Interviewer: An arginine stands out from a helix of our target, a PIN domain-containing protein from Pseudomonadota, and hydrogen-bonds to the backbone of a 77-residue minibinder.

The target sequence is MSAILLDTSYLISLADPARAHHQAAVSYLREALKRGVPLYLSAIAASEFQVKQAVTDLPLRNFEVLPFNIDHAMTAGLLMRDLQRDSGDDRSAVKDDIKLIAQAICESLTHILTEDAQTLVKYLRRLNDAGSSVVKPILLADGFDSAWFENGQRGLLGD

The binder starts as MKKFKFKNIDGEEVEFEVPENSSKEYIFEITVVDKNGKIKKYEGEASSAAALMLAVMDDIVEVEVKAFDKDGKEVKN

How do they meet?

Designer: Every structure and outcome here is computed, so talk of binding reflects predicted interface quality, with no experiment behind it. That arginine is the target's Arg30. Nearby, its Leu14, Leu29, Leu33 and Pro59 form a hydrophobic patch under the binder's first helix. Its Asp57 offers hydrogen bonds, and its Pro17 and Ala18 meet the binder's tail.

Interviewer: We begin with alanine 49 to leucine. Does the binder gain or lose affinity?

Designer: It is predicted to lose a great deal. Ala49, in the binder's first helix, rests against the target's Asp57, and their backbones share a hydrogen bond. With leucine, no reliable bound arrangement emerges, so the contacts cannot say why. The starting design remains our incumbent, the best so far.

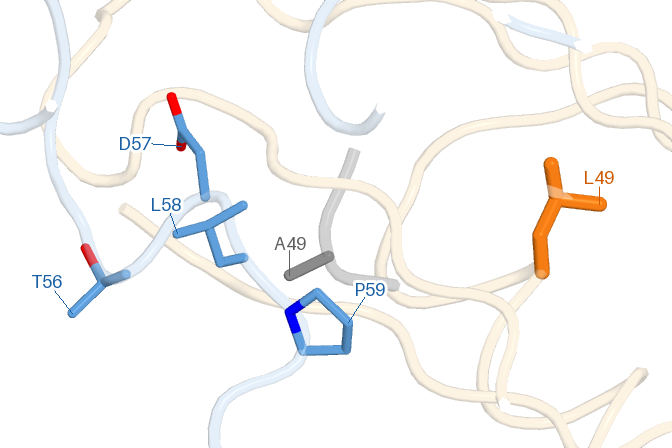
Alanine 49 to leucine is overlaid on the earlier pose, with the old side chain gray, the new one orange, and target residues Thr56 to Pro59 blue. Each close-up shows one of several predicted models, with close polar atoms joined by dashes; the discussion ignores those that don't recur across predictions.

Interviewer: Could valine 56 to leucine, valine 65 to tyrosine and lysine 76 to tyrosine together cost some grip?

Designer: Yes, the predicted grip loosens. The binder's Leu56 keeps the target's Leu29 but trades Arg30 and Leu33 for Pro59. Tyr65, on a binder strand, reaches the target's His22 and Val26, while position 76 in the tail still only grazes Ala18. The binder's Ala49 also loses its backbone bond. No single mutation can be blamed, and none is kept.

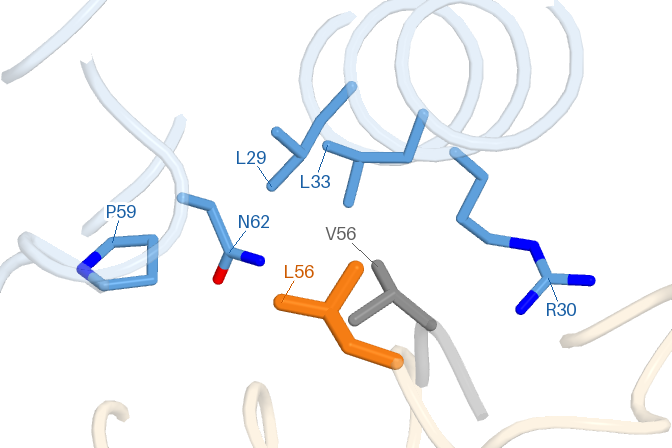
Valine 56 to leucine is shown with target residues Leu29, Arg30, Leu33 and Pro59.

Interviewer: Would it bind better or worse after alanine 49 to leucine, valine 56 to leucine and methionine 57 to glutamate?

Designer: Better, by prediction, making this the incumbent. The binder's Leu49 lies against the target's Asp57 and Pro59, and Leu56 keeps valine's partners. Binder Glu57 has no lasting contact, where methionine only brushed Arg30. Elsewhere, binder Asn21 gains a hydrogen bond to Asp57, and binder Leu52 reaches Val26. Both leucines appear in earlier losing variants, so their value seems to depend on their company.

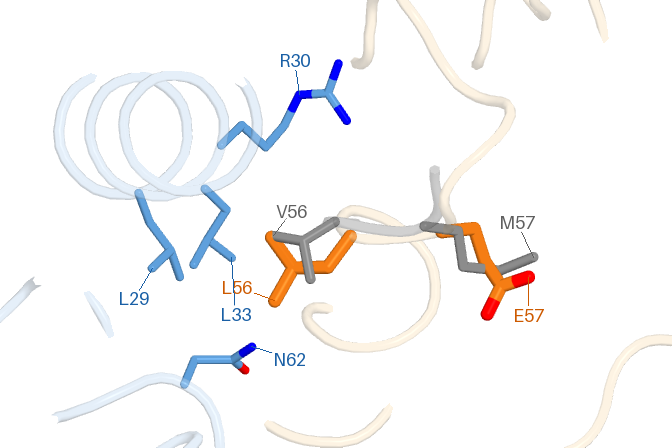
Valine 56 to leucine and methionine 57 to glutamate appear with target residues Leu29, Arg30 and Leu33.

Interviewer: Does isoleucine 9 to lysine gain or lose affinity against that incumbent?

Designer: It loses heavily in the prediction. Ile9 sits in a binder loop with no consistent target contact, yet the variant cannot be placed with confidence. The interface doesn't explain this.

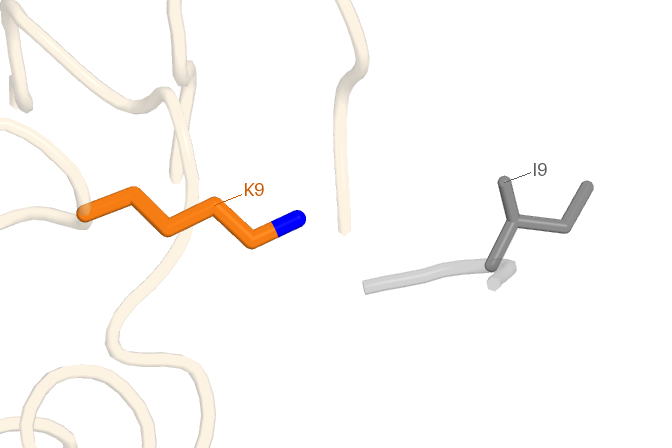
Isoleucine 9 to lysine is overlaid on the earlier pose, with no target residue near enough to draw.

Interviewer: Could leucine 49 to phenylalanine cost some grip?

Designer: Yes, the modelled grip loosens sharply. Leucine fits against the target's Asp57 and Pro59, whereas phenylalanine yields no convincing complex. A rigid aromatic ring may be too bulky there.

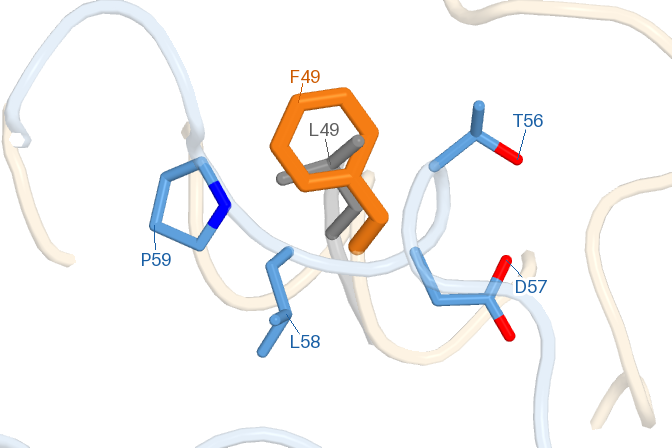
Leucine 49 to phenylalanine is shown beside target residues Thr56 to Pro59.

Interviewer: Better or worse after leucine 52 to tryptophan, valine 63 to tryptophan and valine 75 to isoleucine?

Designer: Far worse, the prediction says, with no dependable placement. In the incumbent, Leu52 nestles among the target's Leu14, Val26 and Pro59, Val63 leans on its Arg30, and Val75 covers its Pro17 and Ala18. The tryptophans plausibly crowd the interface, but the mutations' effects cannot be separated.

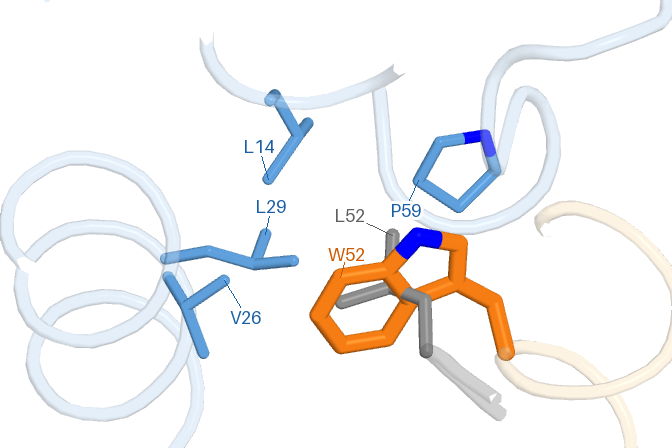
Leucine 52 to tryptophan is shown among target residues Leu14, Val26, Leu29 and Pro59.

Interviewer: Take asparagine 21 to serine, isoleucine 60 to aspartate and valine 65 to lysine. Is affinity gained or lost?

Designer: Predicted affinity falls steeply, and no clear binding mode remains. The incumbent's Asn21 bonds to the target's Asp57, while the backbones of Ile60 and Val65 bond to the target's Arg30 and Gln23, respectively. Serine may fall short, or the new charges may unsettle those backbones; this round cannot tell us.

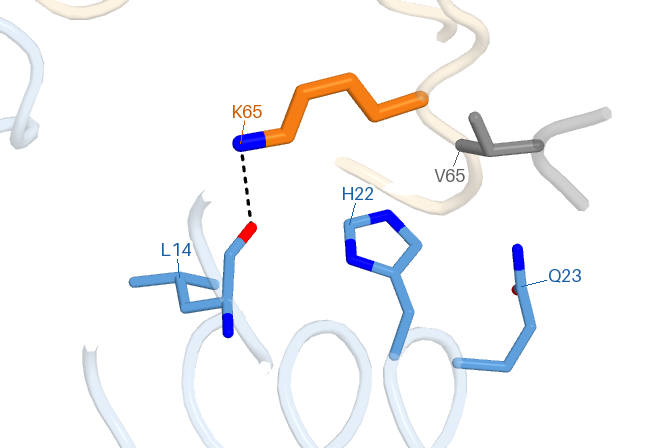
Valine 65 to lysine appears beside target residues Leu14, His22 and Gln23.

Interviewer: Could leucine 52 to isoleucine cost any grip?

Designer: Yes, a large loss is expected. Leucine's fit against the target's Leu14, Val26 and Pro59 gives way to an uncertain complex. Isoleucine is equally large but branches nearer the backbone, suggesting that this helix position needs shape as well as hydrophobicity.

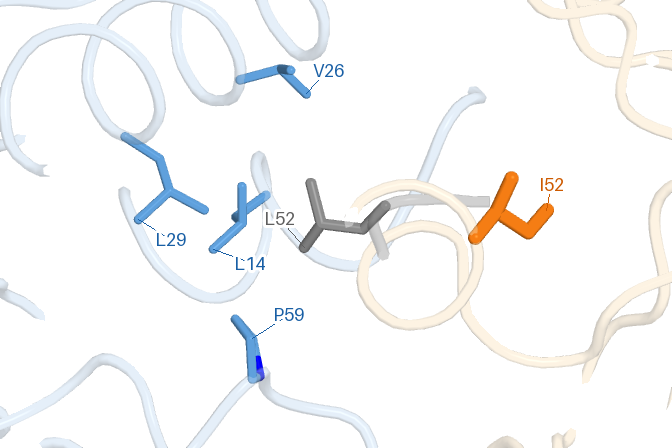
Leucine 52 to isoleucine is overlaid on the earlier pose among target residues Leu14, Val26, Leu29 and Pro59.

Interviewer: Would it bind better or worse after asparagine 21 to aspartate?

Designer: Much worse, as modelled, with no trustworthy pose. The amide in this binder loop can donate a hydrogen bond to the target's Asp57. Aspartate cannot, and its negative charge probably repels that partner.

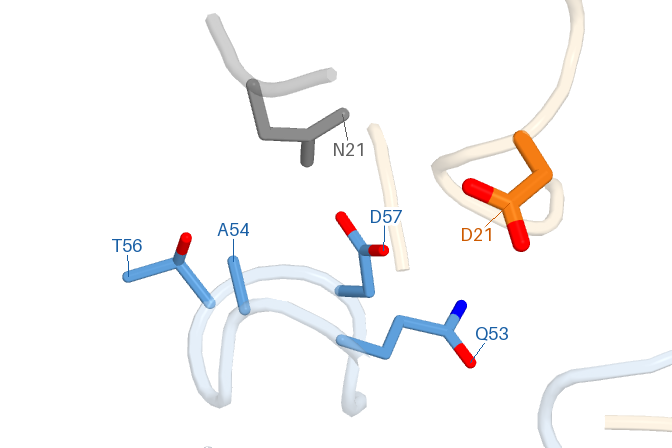
Asparagine 21 to aspartate is overlaid on the earlier pose near target residues Thr56 and Asp57.

Interviewer: Does leucine 56 to tryptophan gain or lose affinity?

Designer: It loses much of its computed affinity. Leucine lies along the target's Leu29, Arg30 and Leu33, while the variant finds no definite seat. Tryptophan's double ring likely needs more room than the facing helices allow.

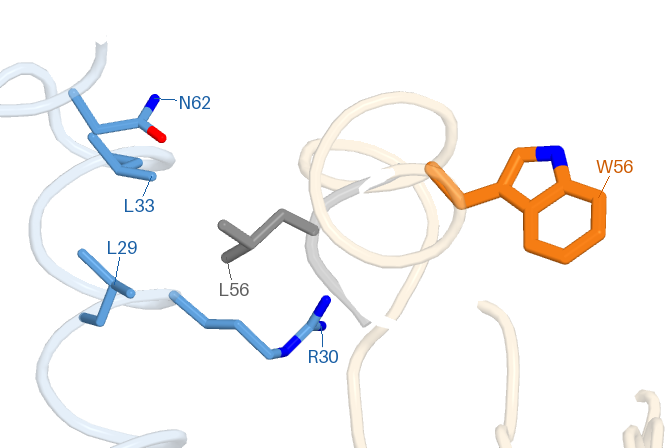
Leucine 56 to tryptophan is overlaid on the earlier pose beside target residues Leu29, Arg30 and Leu33.

Interviewer: Could valine 65 to leucine cost some grip?

Designer: No, the predicted grip tightens, and this becomes the incumbent. The binder strand keeps its backbone bond to the target's Gln23, and the longer side chain now reaches the target's Val26, probably burying more hydrophobic surface. Arg30 also changes partners, gaining the backbones of binder Leu56 and Glu57 and releasing that of Val61.

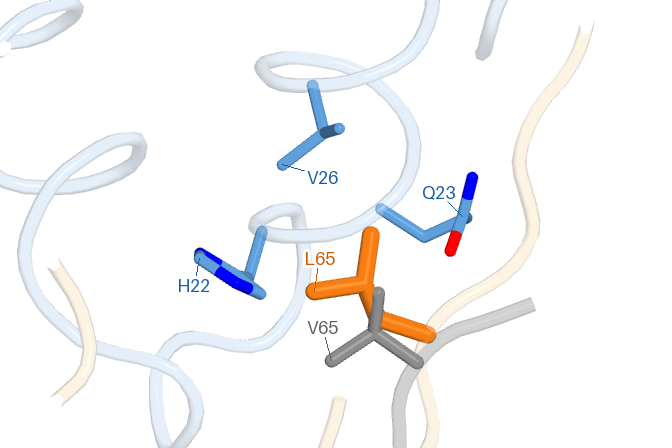
Valine 65 to leucine is shown with target residues His22, Gln23 and Val26.

Interviewer: Better or worse after serine 23 to aspartate?

Designer: Far worse, by prediction. The binder's Ser23 hydrogen-bonds from its loop to the target's Asp57, and the variant has no credible docking. As at position 21, repulsion between carboxylates is the likely cause.

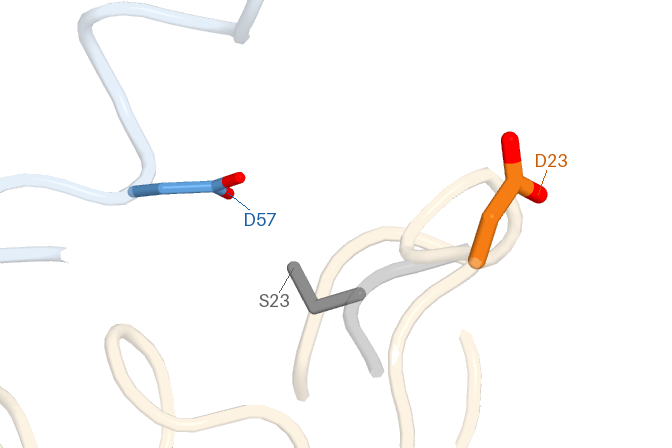
Serine 23 to aspartate is shown beside the target's Asp57.

Interviewer: And does serine 23 to threonine gain or lose affinity?

Designer: It is expected to lose a lot. Threonine keeps a hydroxyl but makes no lasting target contact. The binder shifts, losing both this bond to Asp57 and the one from its Ala55 backbone to Arg30. Perhaps the added methyl group spoils the loop's fit.

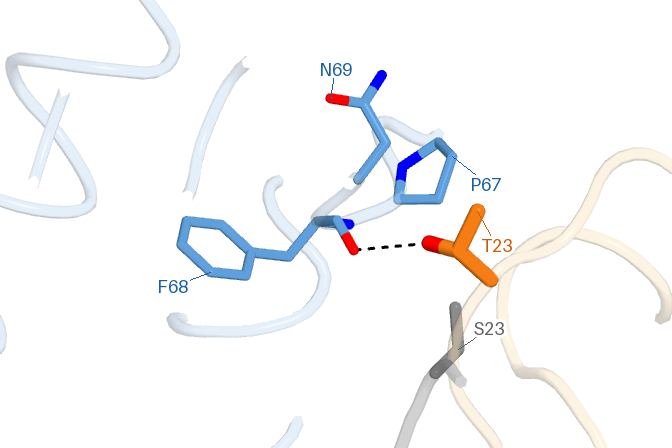
Serine 23 to threonine is shown with the old binder overlaid on the new pose, near target residues Pro67, Phe68 and Asn69.

Interviewer: Could valine 75 to tyrosine cost some grip?

Designer: No, the modelled grip tightens, and the mutation is kept. Tyrosine holds on to the target's Ala18 but gives up Pro17, as does binder Ala67. Meanwhile the binder's Asn77 gains hydrogen bonds to the target backbone at Pro17, His22 and Gln23. The benefit may therefore be indirect, through a better seated tail.

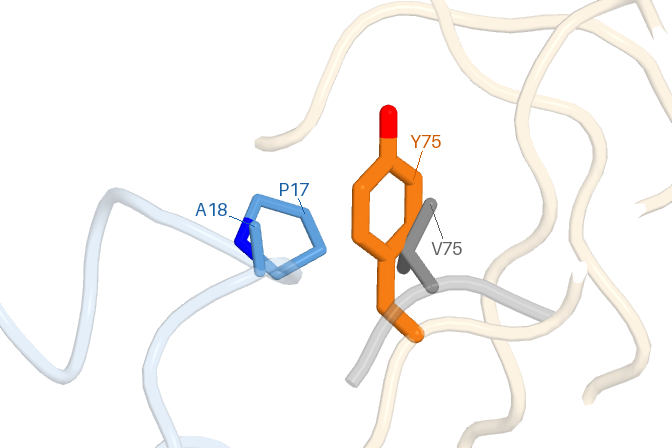
Valine 75 to tyrosine appears beside target residues Pro17 and Ala18.

Interviewer: Would it bind better or worse after valine 61 to glutamine, tyrosine 75 to leucine and lysine 76 to isoleucine?

Designer: Much worse, in the prediction. Where binder Val61 rests against the target's Lys34, glutamine hydrogen-bonds to it and adds a backbone bond to Arg30. In the tail, Leu75 still meets Ala18 and position 76 stays peripheral, but Asn77 loses its bonds to the target's Pro17 and His22. That loss may outweigh the gains, though no mutation is isolated.

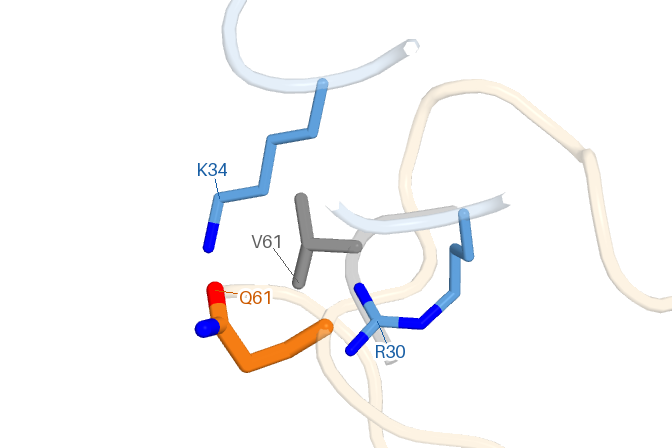
Valine 61 to glutamine is shown with target residues Arg30 and Lys34.

Interviewer: Does leucine 56 to glutamine gain or lose affinity?

Designer: Predicted affinity drops sharply, leaving no well-defined complex. The incumbent's leucine covers the target's Leu29, Leu33 and Pro59. A polar amide there would presumably shed water without finding good partners.

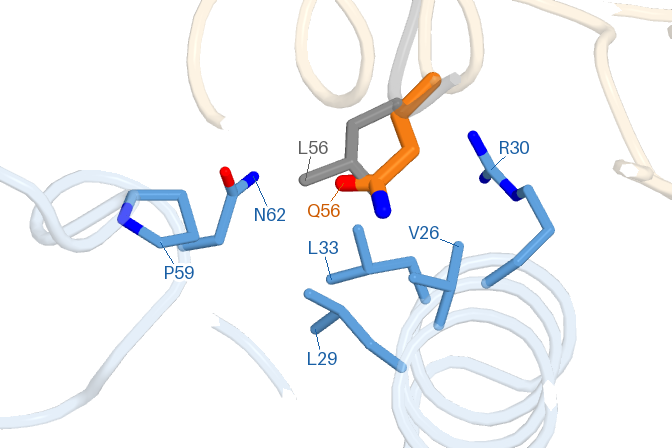
Leucine 56 to glutamine is overlaid on the earlier pose among target residues Leu29, Arg30, Leu33 and Pro59.

Interviewer: Which design comes out best overall?

Designer: The one carrying alanine 49 to leucine, valine 56 to leucine, methionine 57 to glutamate, valine 65 to leucine and valine 75 to tyrosine. It is predicted to bind far better than the start, with a confidently modelled interface.

Its sequence is MKKFKFKNIDGEEVEFEVPENSSKEYIFEITVVDKNGKIKKYEGEASSLAALMLALEDDIVEVELKAFDKDGKEYKN

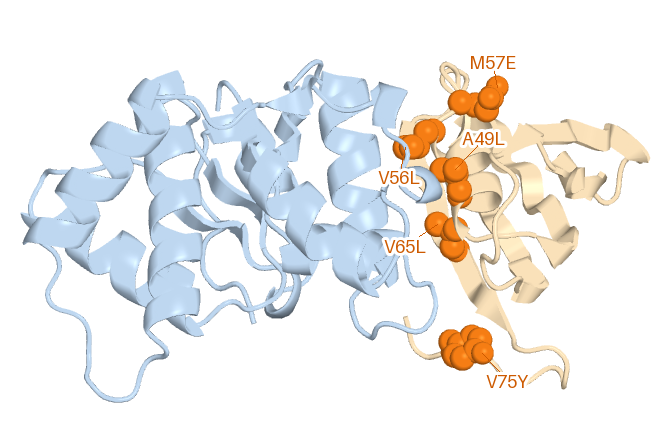
The final complex shows the target in pale blue and the binder in pale orange, with side chains that differ from the start as orange spheres.

Interviewer: So what does this target want from a binder?

Designer: The predictions favor medium-sized aliphatic side chains on its hydrophobic patch: leucine at binder positions 52 and 65, and at 49 and 56 when introduced together with Glu57. They favor neutral hydrogen-bond donors, the binder's Asn21 and Ser23, facing the target's Asp57, and binder backbone within reach of the target's Arg30 and Gln23. Tyrosine suits binder position 75, perhaps by settling Asn77.

On the binder, they disfavor aspartate at 21 or 23, aromatic bulk at 49 or 56, and glutamine at 56. Even isoleucine at 52 and threonine at 23 fare badly, as does lysine at 9, away from the interface.